The binder covered a surface of phosphatidylethanolamine-binding protein made mostly of loops, where glycines and prolines lay among charged side chains and beside a tryptophan from a strand. The binder was an antibody Fv, with a heavy chain (HC) and a light chain (LC).

Target sequence: MELTSTAFRHEARIPSKYTCDGTEVSPPLQIAGIPADTAALALIVEDPDAPRGTWDHWVVYDIPVTTSIPEGVESIGTTGVSTGGEQGYESPCPPSGSHRYVFTIYALDSTLGLGPGANKVALLAAMEGHVLASATLLGRYSR

Starting design: VH: QVQLVQSGAEVKKPGSSVKVSCKASGGSFNLRHIHWVRQAPGQGLEWIGRISIRKGLINYNQKFKGRATITADKSTSTAYMELSSLRSEDTAVYYCARPQPSGSRELAYWGQGTLVTVSS VL: QIQLTQSPSSLSASVGDRVTITCSASSSIRDVYWYQQKPGKAPKAWIYYTDNLVSGVPSRFSGSGSGTDYTLTISSLQPEDFATYYCQQALNLPATFGGGTKVEIK

Here is the predicted structure of the unmutated complex.
Amino acid sequence: MELTSTAFRHEARIPSKYTCDGTEVSPPLQIAGIPADTAALALIVEDPDAPRGTWDHWVVYDIPVTTSIPEGVESIGTTGVSTGGEQGYESPCPPSGSHRYVFTIYALDSTLGLGPGANKVALLAAMEGHVLASATLLGRYSR
Amino acid sequence: QVQLVQSGAEVKKPGSSVKVSCKASGGSFNLRHIHWVRQAPGQGLEWIGRISIRKGLINYNQKFKGRATITADKSTSTAYMELSSLRSEDTAVYYCARPQPSGSRELAYWGQGTLVTVSS
Amino acid sequence: QIQLTQSPSSLSASVGDRVTITCSASSSIRDVYWYQQKPGKAPKAWIYYTDNLVSGVPSRFSGSGSGTDYTLTISSLQPEDFATYYCQQALNLPATFGGGTKVEIK
Repeated sequence: MELTSTAFRHEARIPSKYTCDGTEVSPPLQIAGIPADTAALALIVEDPDAPRGTWDHWVVYDIPVTTSIPEGVESIGTTGVSTGGEQGYESPCPPSGSHRYVFTIYALDSTLGLGPGANKVALLAAMEGHVLASATLLGRYSR
Repeated sequence: QVQLVQSGAEVKKPGSSVKVSCKASGGSFNLRHIHWVRQAPGQGLEWIGRISIRKGLINYNQKFKGRATITADKSTSTAYMELSSLRSEDTAVYYCARPQPSGSRELAYWGQGTLVTVSS
Repeated sequence: QIQLTQSPSSLSASVGDRVTITCSASSSIRDVYWYQQKPGKAPKAWIYYTDNLVSGVPSRFSGSGSGTDYTLTISSLQPEDFATYYCQQALNLPATFGGGTKVEIK
């Protein structure tokens, strides 16, 4: 399983378009090597370098199996809540320094049936025992 | 410079509604959120809710759910807060505020405040 | 909902005094924000993420804390520091403010 973006390479800078210094739309994502028995996908985007611990920027679950998540997607799957209380993509906006932004895609053997607005902790708990595969994409951003 | 200019003071009777406007200038209107906070005379600050301008998503303090309505008009760069079924305890200065665009998220920009007086 | 309790609710102090204001949360939170408000004025952001001074805030101000217990300290009180200070948490909605601490001239 592999997660990539046409907008930036693994470990490269995230273009400002996808950040608070631009239009704040989500980046395009490409997914390869999805296991054949996958029933749904989940996506978590995190900043582990945030001042007071990990900041969750995007939490999405019950995503229909797809190989592509388009740039600026308005709705895909069921939208959880970011650390900042956003339902949907909360764009990178580091207050200082260079921060890592870790995009993780999970292939699941079932839908989870969580309602809208679940946080990362609830999602991780619901995924326990259901993960068939996962992949990461790392981007960096500084202001 | 980001500026938030609010509508003028209002005197209302109990049971009526008030709609306070907050016009933004000097920055992207779509940045993050507009928050609404009130302060009764001699009292502390109370958060009413916020709107994500780009997404149109709204979060309310449960205390005001059913009475408060937060909206925005992107074409005029104006946010609104409407409070219905007014009571005397709703007498307060109502502020709009928006977070620092640098990502530190403090409410860095405040409107001048709108005094709403509810009296019979 | 997370309640923030500020202590003291008011204090009297002289210019040059060291002042400490506390903010206690009803359950663990990530950070607090601090605001300064003068009579008849809107609040001003003062400290973000517990211990970072907003640009233009004098270095005599500092913030600290974690979990449920947070403080704002003024190392040597100046005439312009007489105001009401509010703590805020904003990450566990609904956002909540402390009751305020009024710092007055002795």

All structures and outcomes described here came from computation rather than measurement. Residues are numbered sequentially along each chain, and those without an HC or LC prefix belong to the target. Each mutant was made from, and compared with, the best design up to that point, called the template.

The first mutant carried LC L91Y in CDR-L3. The starting design could not be placed reliably on the target, so the leucine's contacts were unknown. Relative to that template, the mutant was predicted to bind worse, and the leucine stayed. Its placement was also uncertain, leaving no structural explanation.

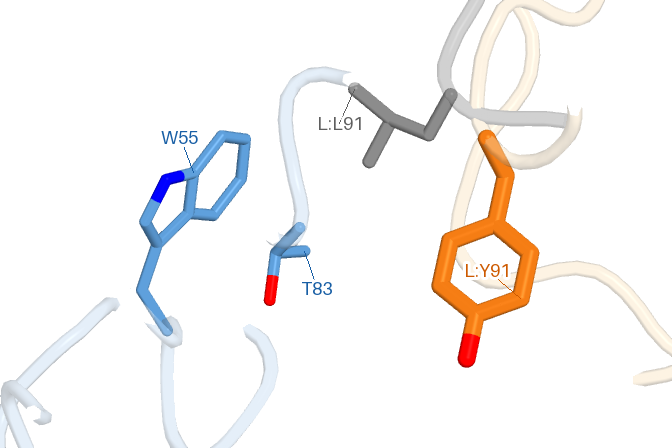
LC L91Y is shown with target W55 and T83, with the old side chain in gray, the new one in orange and target residues in blue. Here and below, any dashes link polar atoms that lie close in one sampled model; the discussion ignores those that don't recur across predictions.

LC N52Y replaced an asparagine in CDR-L2 whose contacts were likewise unknown. The prediction marked this mutant as a better binder, and it became the template. The Fv now took a defined position, with the tyrosine against P51 and P95. Aromatic rings pack well on proline, which may have helped anchor the loop.

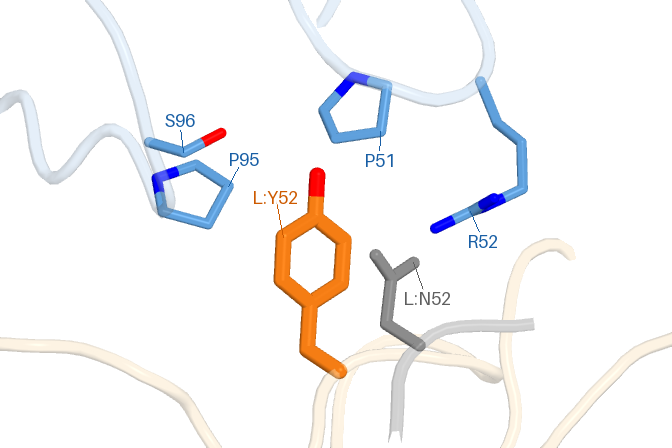
LC N52Y is shown with target P51, R52, P95 and S96.

HC K55Y, in CDR-H2, replaced a lysine that formed a salt bridge with E86 and a hydrogen bond to the Y89 backbone. With this replacement, the Fv was expected to bind much more tightly, and the mutant became the template. The tyrosine kept the backbone bond and lay against G88, where the absence of a side chain lets a ring approach closely. Elsewhere, HC R32 met E24, HC H33 met E86, and HC R50 bonded to the G85 backbone. A closer fit of the heavy chain apparently outweighed the lost salt bridge.

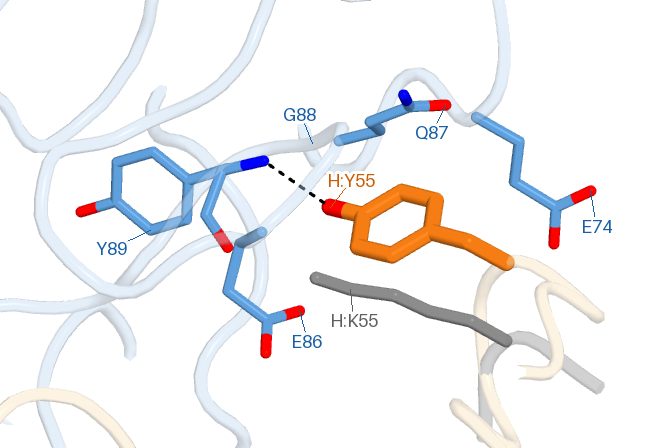
HC K55Y is shown with target E74, E86, Q87, G88 and Y89.

HC Y55F and LC Y52W together changed the tyrosine at G88 and Y89 and the tyrosine on P51 and P95. Against the template, predicted binding was far worse, and both tyrosines were retained. The phenylalanine touched Q87 and G88 but had no hydroxyl to bond with Y89, while the tryptophan left the prolines for S96. Other contacts shifted, and HC R105 lost its salt bridge with E90. Aromatic character alone seemed insufficient, although either replacement could have been responsible.

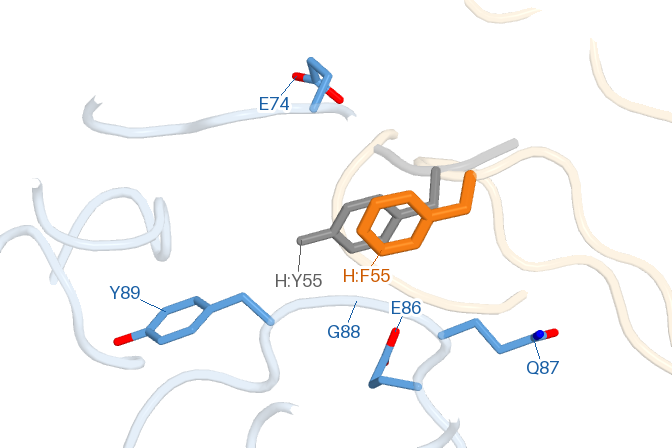
HC Y55F is shown with target E74, E86, Q87, G88 and Y89.

LC Y52R exchanged the ring on P51 and P95 for a flexible, positive side chain. This mutant was rated a much poorer binder in the prediction and was set aside. It had no dependable placement, plausibly because the proline packing was lost and a like charge was brought near target R52.

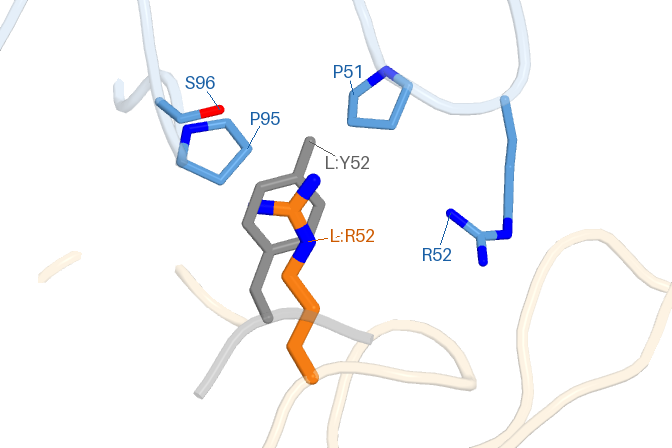
LC Y52R is shown with target P51, R52, P95 and S96.

LC R30S, in CDR-L1, shortened an arginine that lay along R52 and W55 and hydrogen-bonded to the G53 backbone. With serine, the Fv was expected to bind far less tightly, so the template stood. The serine made no lasting contact, probably for lack of reach. Some contacts formed elsewhere, but LC Y49 left P95, and HC R105 lost its G84 packing and E90 salt bridge.

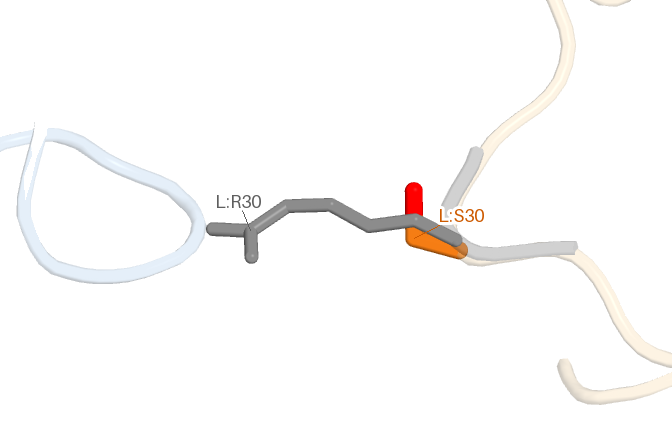
LC R30S is shown with the old binder laid onto the new pose and no target residues drawn.

HC R54T was combined with LC Y49R. The original arginine bonded to the backbone of T23 and E24, while the tyrosine touched W55 and P95 and made a backbone hydrogen bond with R52. Relative to the template, the pair was predicted to bind far worse, and neither was kept. No reliable complex emerged. Each replacement may have removed an anchor, but their effects could not be separated.

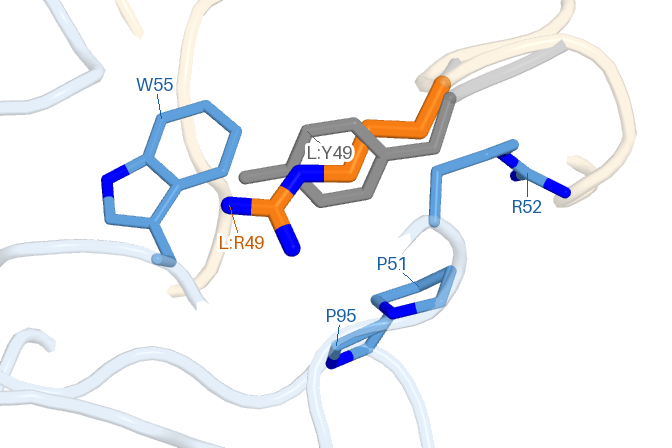
LC Y49R is shown with target P51, R52, W55 and P95, with the mutant laid onto the template's pose.

LC R30Y put a ring in place of the arginine that contacted R52, G53 and W55. The prediction was for a much worse binder, and the arginine stayed. The Fv lost its defined position, suggesting that bulk could not substitute for arginine's flexible reach and hydrogen bonding.

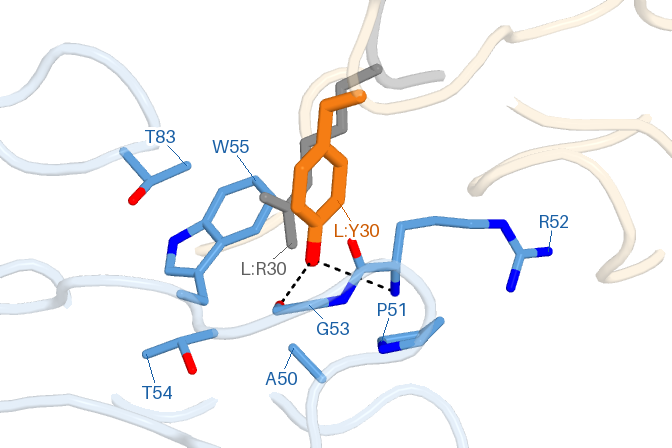
LC R30Y is shown with target A50 through W55 and T83.

LC Y48V altered a framework tyrosine that rested on P95. With valine, binding was expected to be much weaker, and the template was unchanged. The shorter side chain made no steady contact. Although LC D31 now touched R52, LC R30 lost its packing there and HC R54 lost its bond to the E24 backbone. The framework ring thus appeared to help seat the whole Fv.

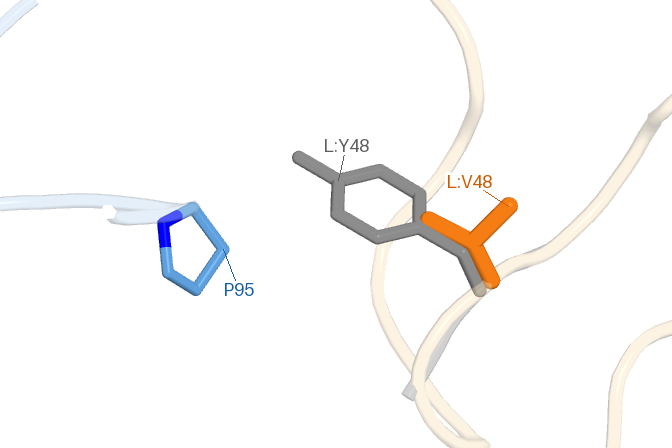
LC Y48V is shown with target P95.

HC Y55T and LC R30W replaced the tyrosine at G88 and Y89 and the arginine at R52, G53 and W55. Compared with the template, the mutant had far worse predicted binding and was dropped. It could not be placed with confidence, perhaps because both chains had lost a side chain suited to the target's backbone.

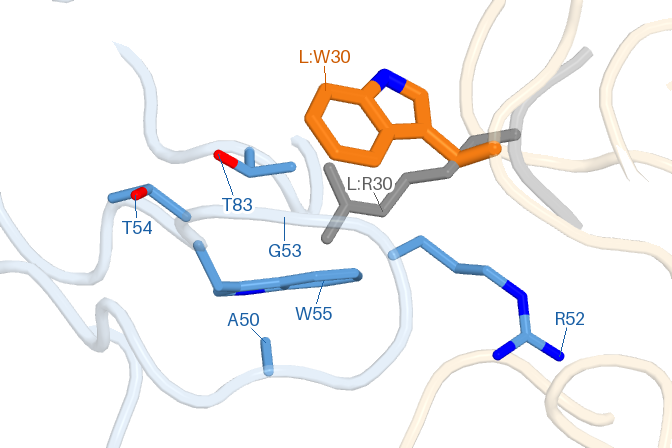
LC R30W is shown with target A50, R52, G53, T54, W55 and T83.

LC R30N offered a short amide where arginine had reached R52, G53 and W55. It was computed to be a far poorer binder, with no settled position, and was not kept. Small, polar and aromatic substitutes had all fallen short, suggesting that this site favored a long, flexible side chain tipped with hydrogen bond donors.

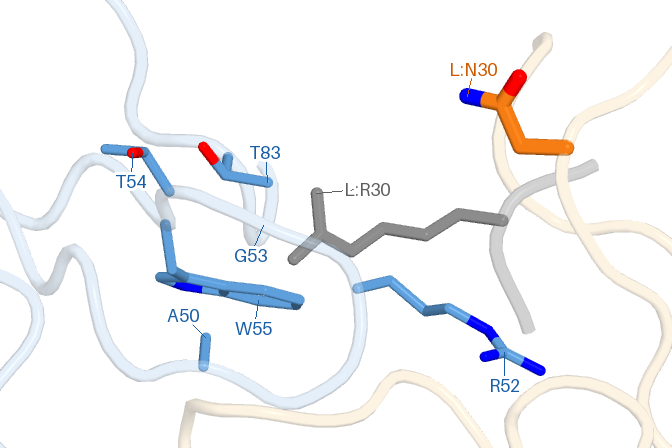
LC R30N is shown with target A50, R52, G53, T54, W55 and T83.

HC H33V and HC P101H changed a CDR-H1 histidine that touched and hydrogen-bonded to E86, and a CDR-H3 proline lying on C20 and E24. With both, the Fv was expected to bind about as tightly as before, and the template remained. The valine only grazed E86, whereas the new histidine lay against C20 and C93 and bonded to the C20 backbone. HC S102 gained a bond to E24, but HC R32 left E24 and the salt bridge from HC R105 to E90 broke. Gains and losses may have cancelled.

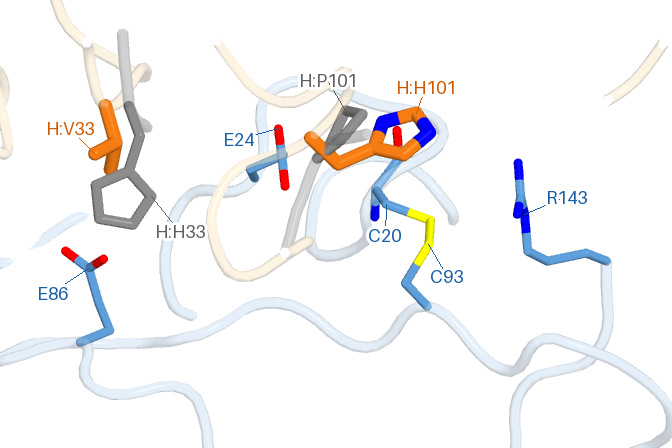
HC P101H and HC H33V are shown with target C20, E24, E86, C93 and R143.

HC R32P and HC P101Y replaced an arginine touching E24 and the proline on C20 and E24. Relative to the template, this mutant was predicted to bind better, and both replacements were carried forward. The new proline had no stable contact, but the tyrosine lay against C20, C93 and R143 and hydrogen-bonded to R143. HC S102 gained a bond to E24, while HC H33 lost its packing on E86. The ring's broader coverage was a plausible cause, though a stiffer CDR-H1 could also have contributed.

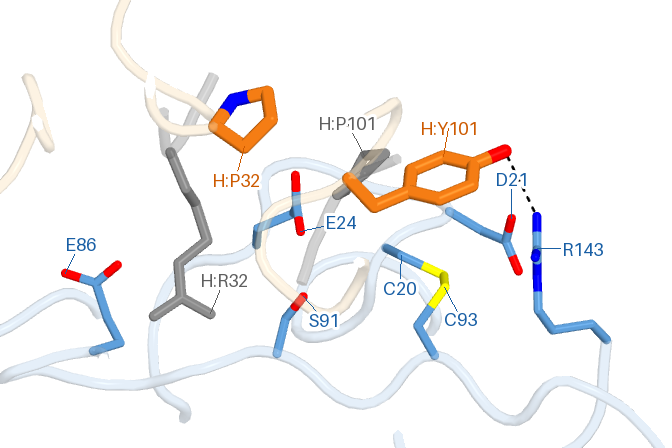
HC P101Y and HC R32P are shown with target C20, D21, E24, E86, S91, C93 and R143.

HC L31K and HC S52A changed a leucine resting on E24 and a serine hydrogen-bonded to E86. The prediction indicated a worse binder, and the pair was discarded. Neither new residue held a contact, and HC S102 lost a bond to S91, although HC R105 gained a salt bridge with E86. Lost packing, lost hydrogen bonds or both may have been responsible.

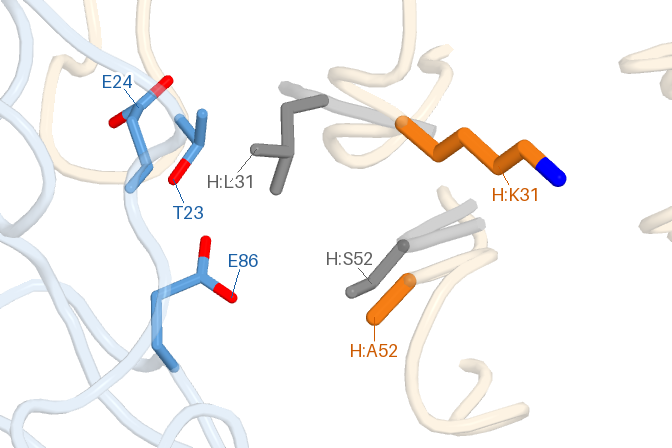
HC L31K and HC S52A are shown with target T23, E24 and E86.

HC H33S and HC S52G made smaller the histidine and serine that each hydrogen-bonded to E86. With these replacements, the Fv was expected to bind more tightly, and the mutant became the template. HC S33 kept a bond to E86, the glycine made no steady contact, and HC R50 traded the G85 backbone for a salt bridge with E86. HC Y55 left E86 and moved its bond from the backbone of Y89 to that of E74, while HC Y101 gained contact with E24. Together, the smaller residues may have made room for the new charge pair.

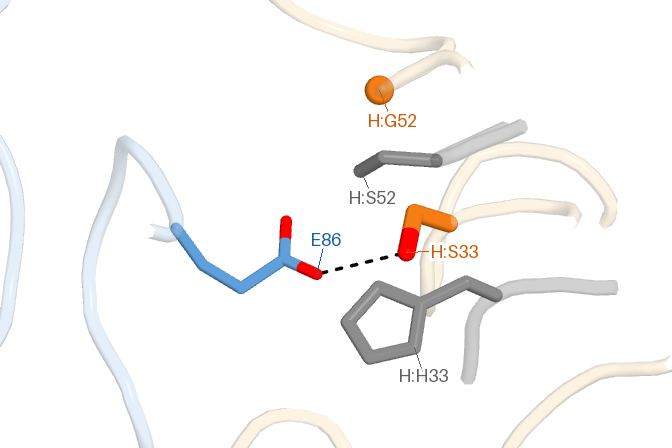
HC H33S and HC S52G are shown with target E86.

This mutant was the best design overall, with predicted binding far better than that of the start. It carried LC N52Y together with HC R32P, HC H33S, HC S52G, HC K55Y and HC P101Y.

Final design: VH: QVQLVQSGAEVKKPGSSVKVSCKASGGSFNLPSIHWVRQAPGQGLEWIGRIGIRYGLINYNQKFKGRATITADKSTSTAYMELSSLRSEDTAVYYCARPQYSGSRELAYWGQGTLVTVSS VL: QIQLTQSPSSLSASVGDRVTITCSASSSIRDVYWYQQKPGKAPKAWIYYTDYLVSGVPSRFSGSGSGTDYTLTISSLQPEDFATYYCQQALNLPATFGGGTKVEIK

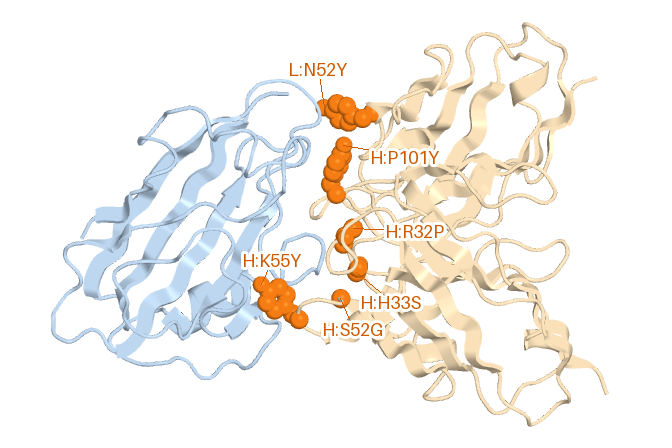
The final complex is shown with the target in pale blue, the binder in pale orange and the side chains that differ from the start as orange spheres.

On this target, the predictions favored tyrosines laid against the loops: LC Y48, LC Y49 and LC Y52 around P95, HC Y55 on Q87 and G88, and HC Y101 on C20, E24 and C93. Single replacements supported LC Y48, LC Y52 and HC Y55, whereas the others were tested only in pairs. Arginines supplied reach and polar contacts, with LC R30 along R52 through W55, HC R50 paired with E86, and HC R105 touching W55 and pairing with E90. LC D31 and LC D51 met the positive charge of R52, while the small hydroxyl side chains of HC S33 and HC S102 bonded to E86 and E24, respectively.

The predictions disfavored every tested substitute for LC R30, as well as valine at LC 48, arginine at LC 52 and tyrosine in place of LC L91, which finally lay on W55 and G84. Even exchanging HC Y55 and LC Y52 together for other aromatics was costly, so the favored side chains appeared to be those that combined a fitting shape with a well-placed hydrogen bond.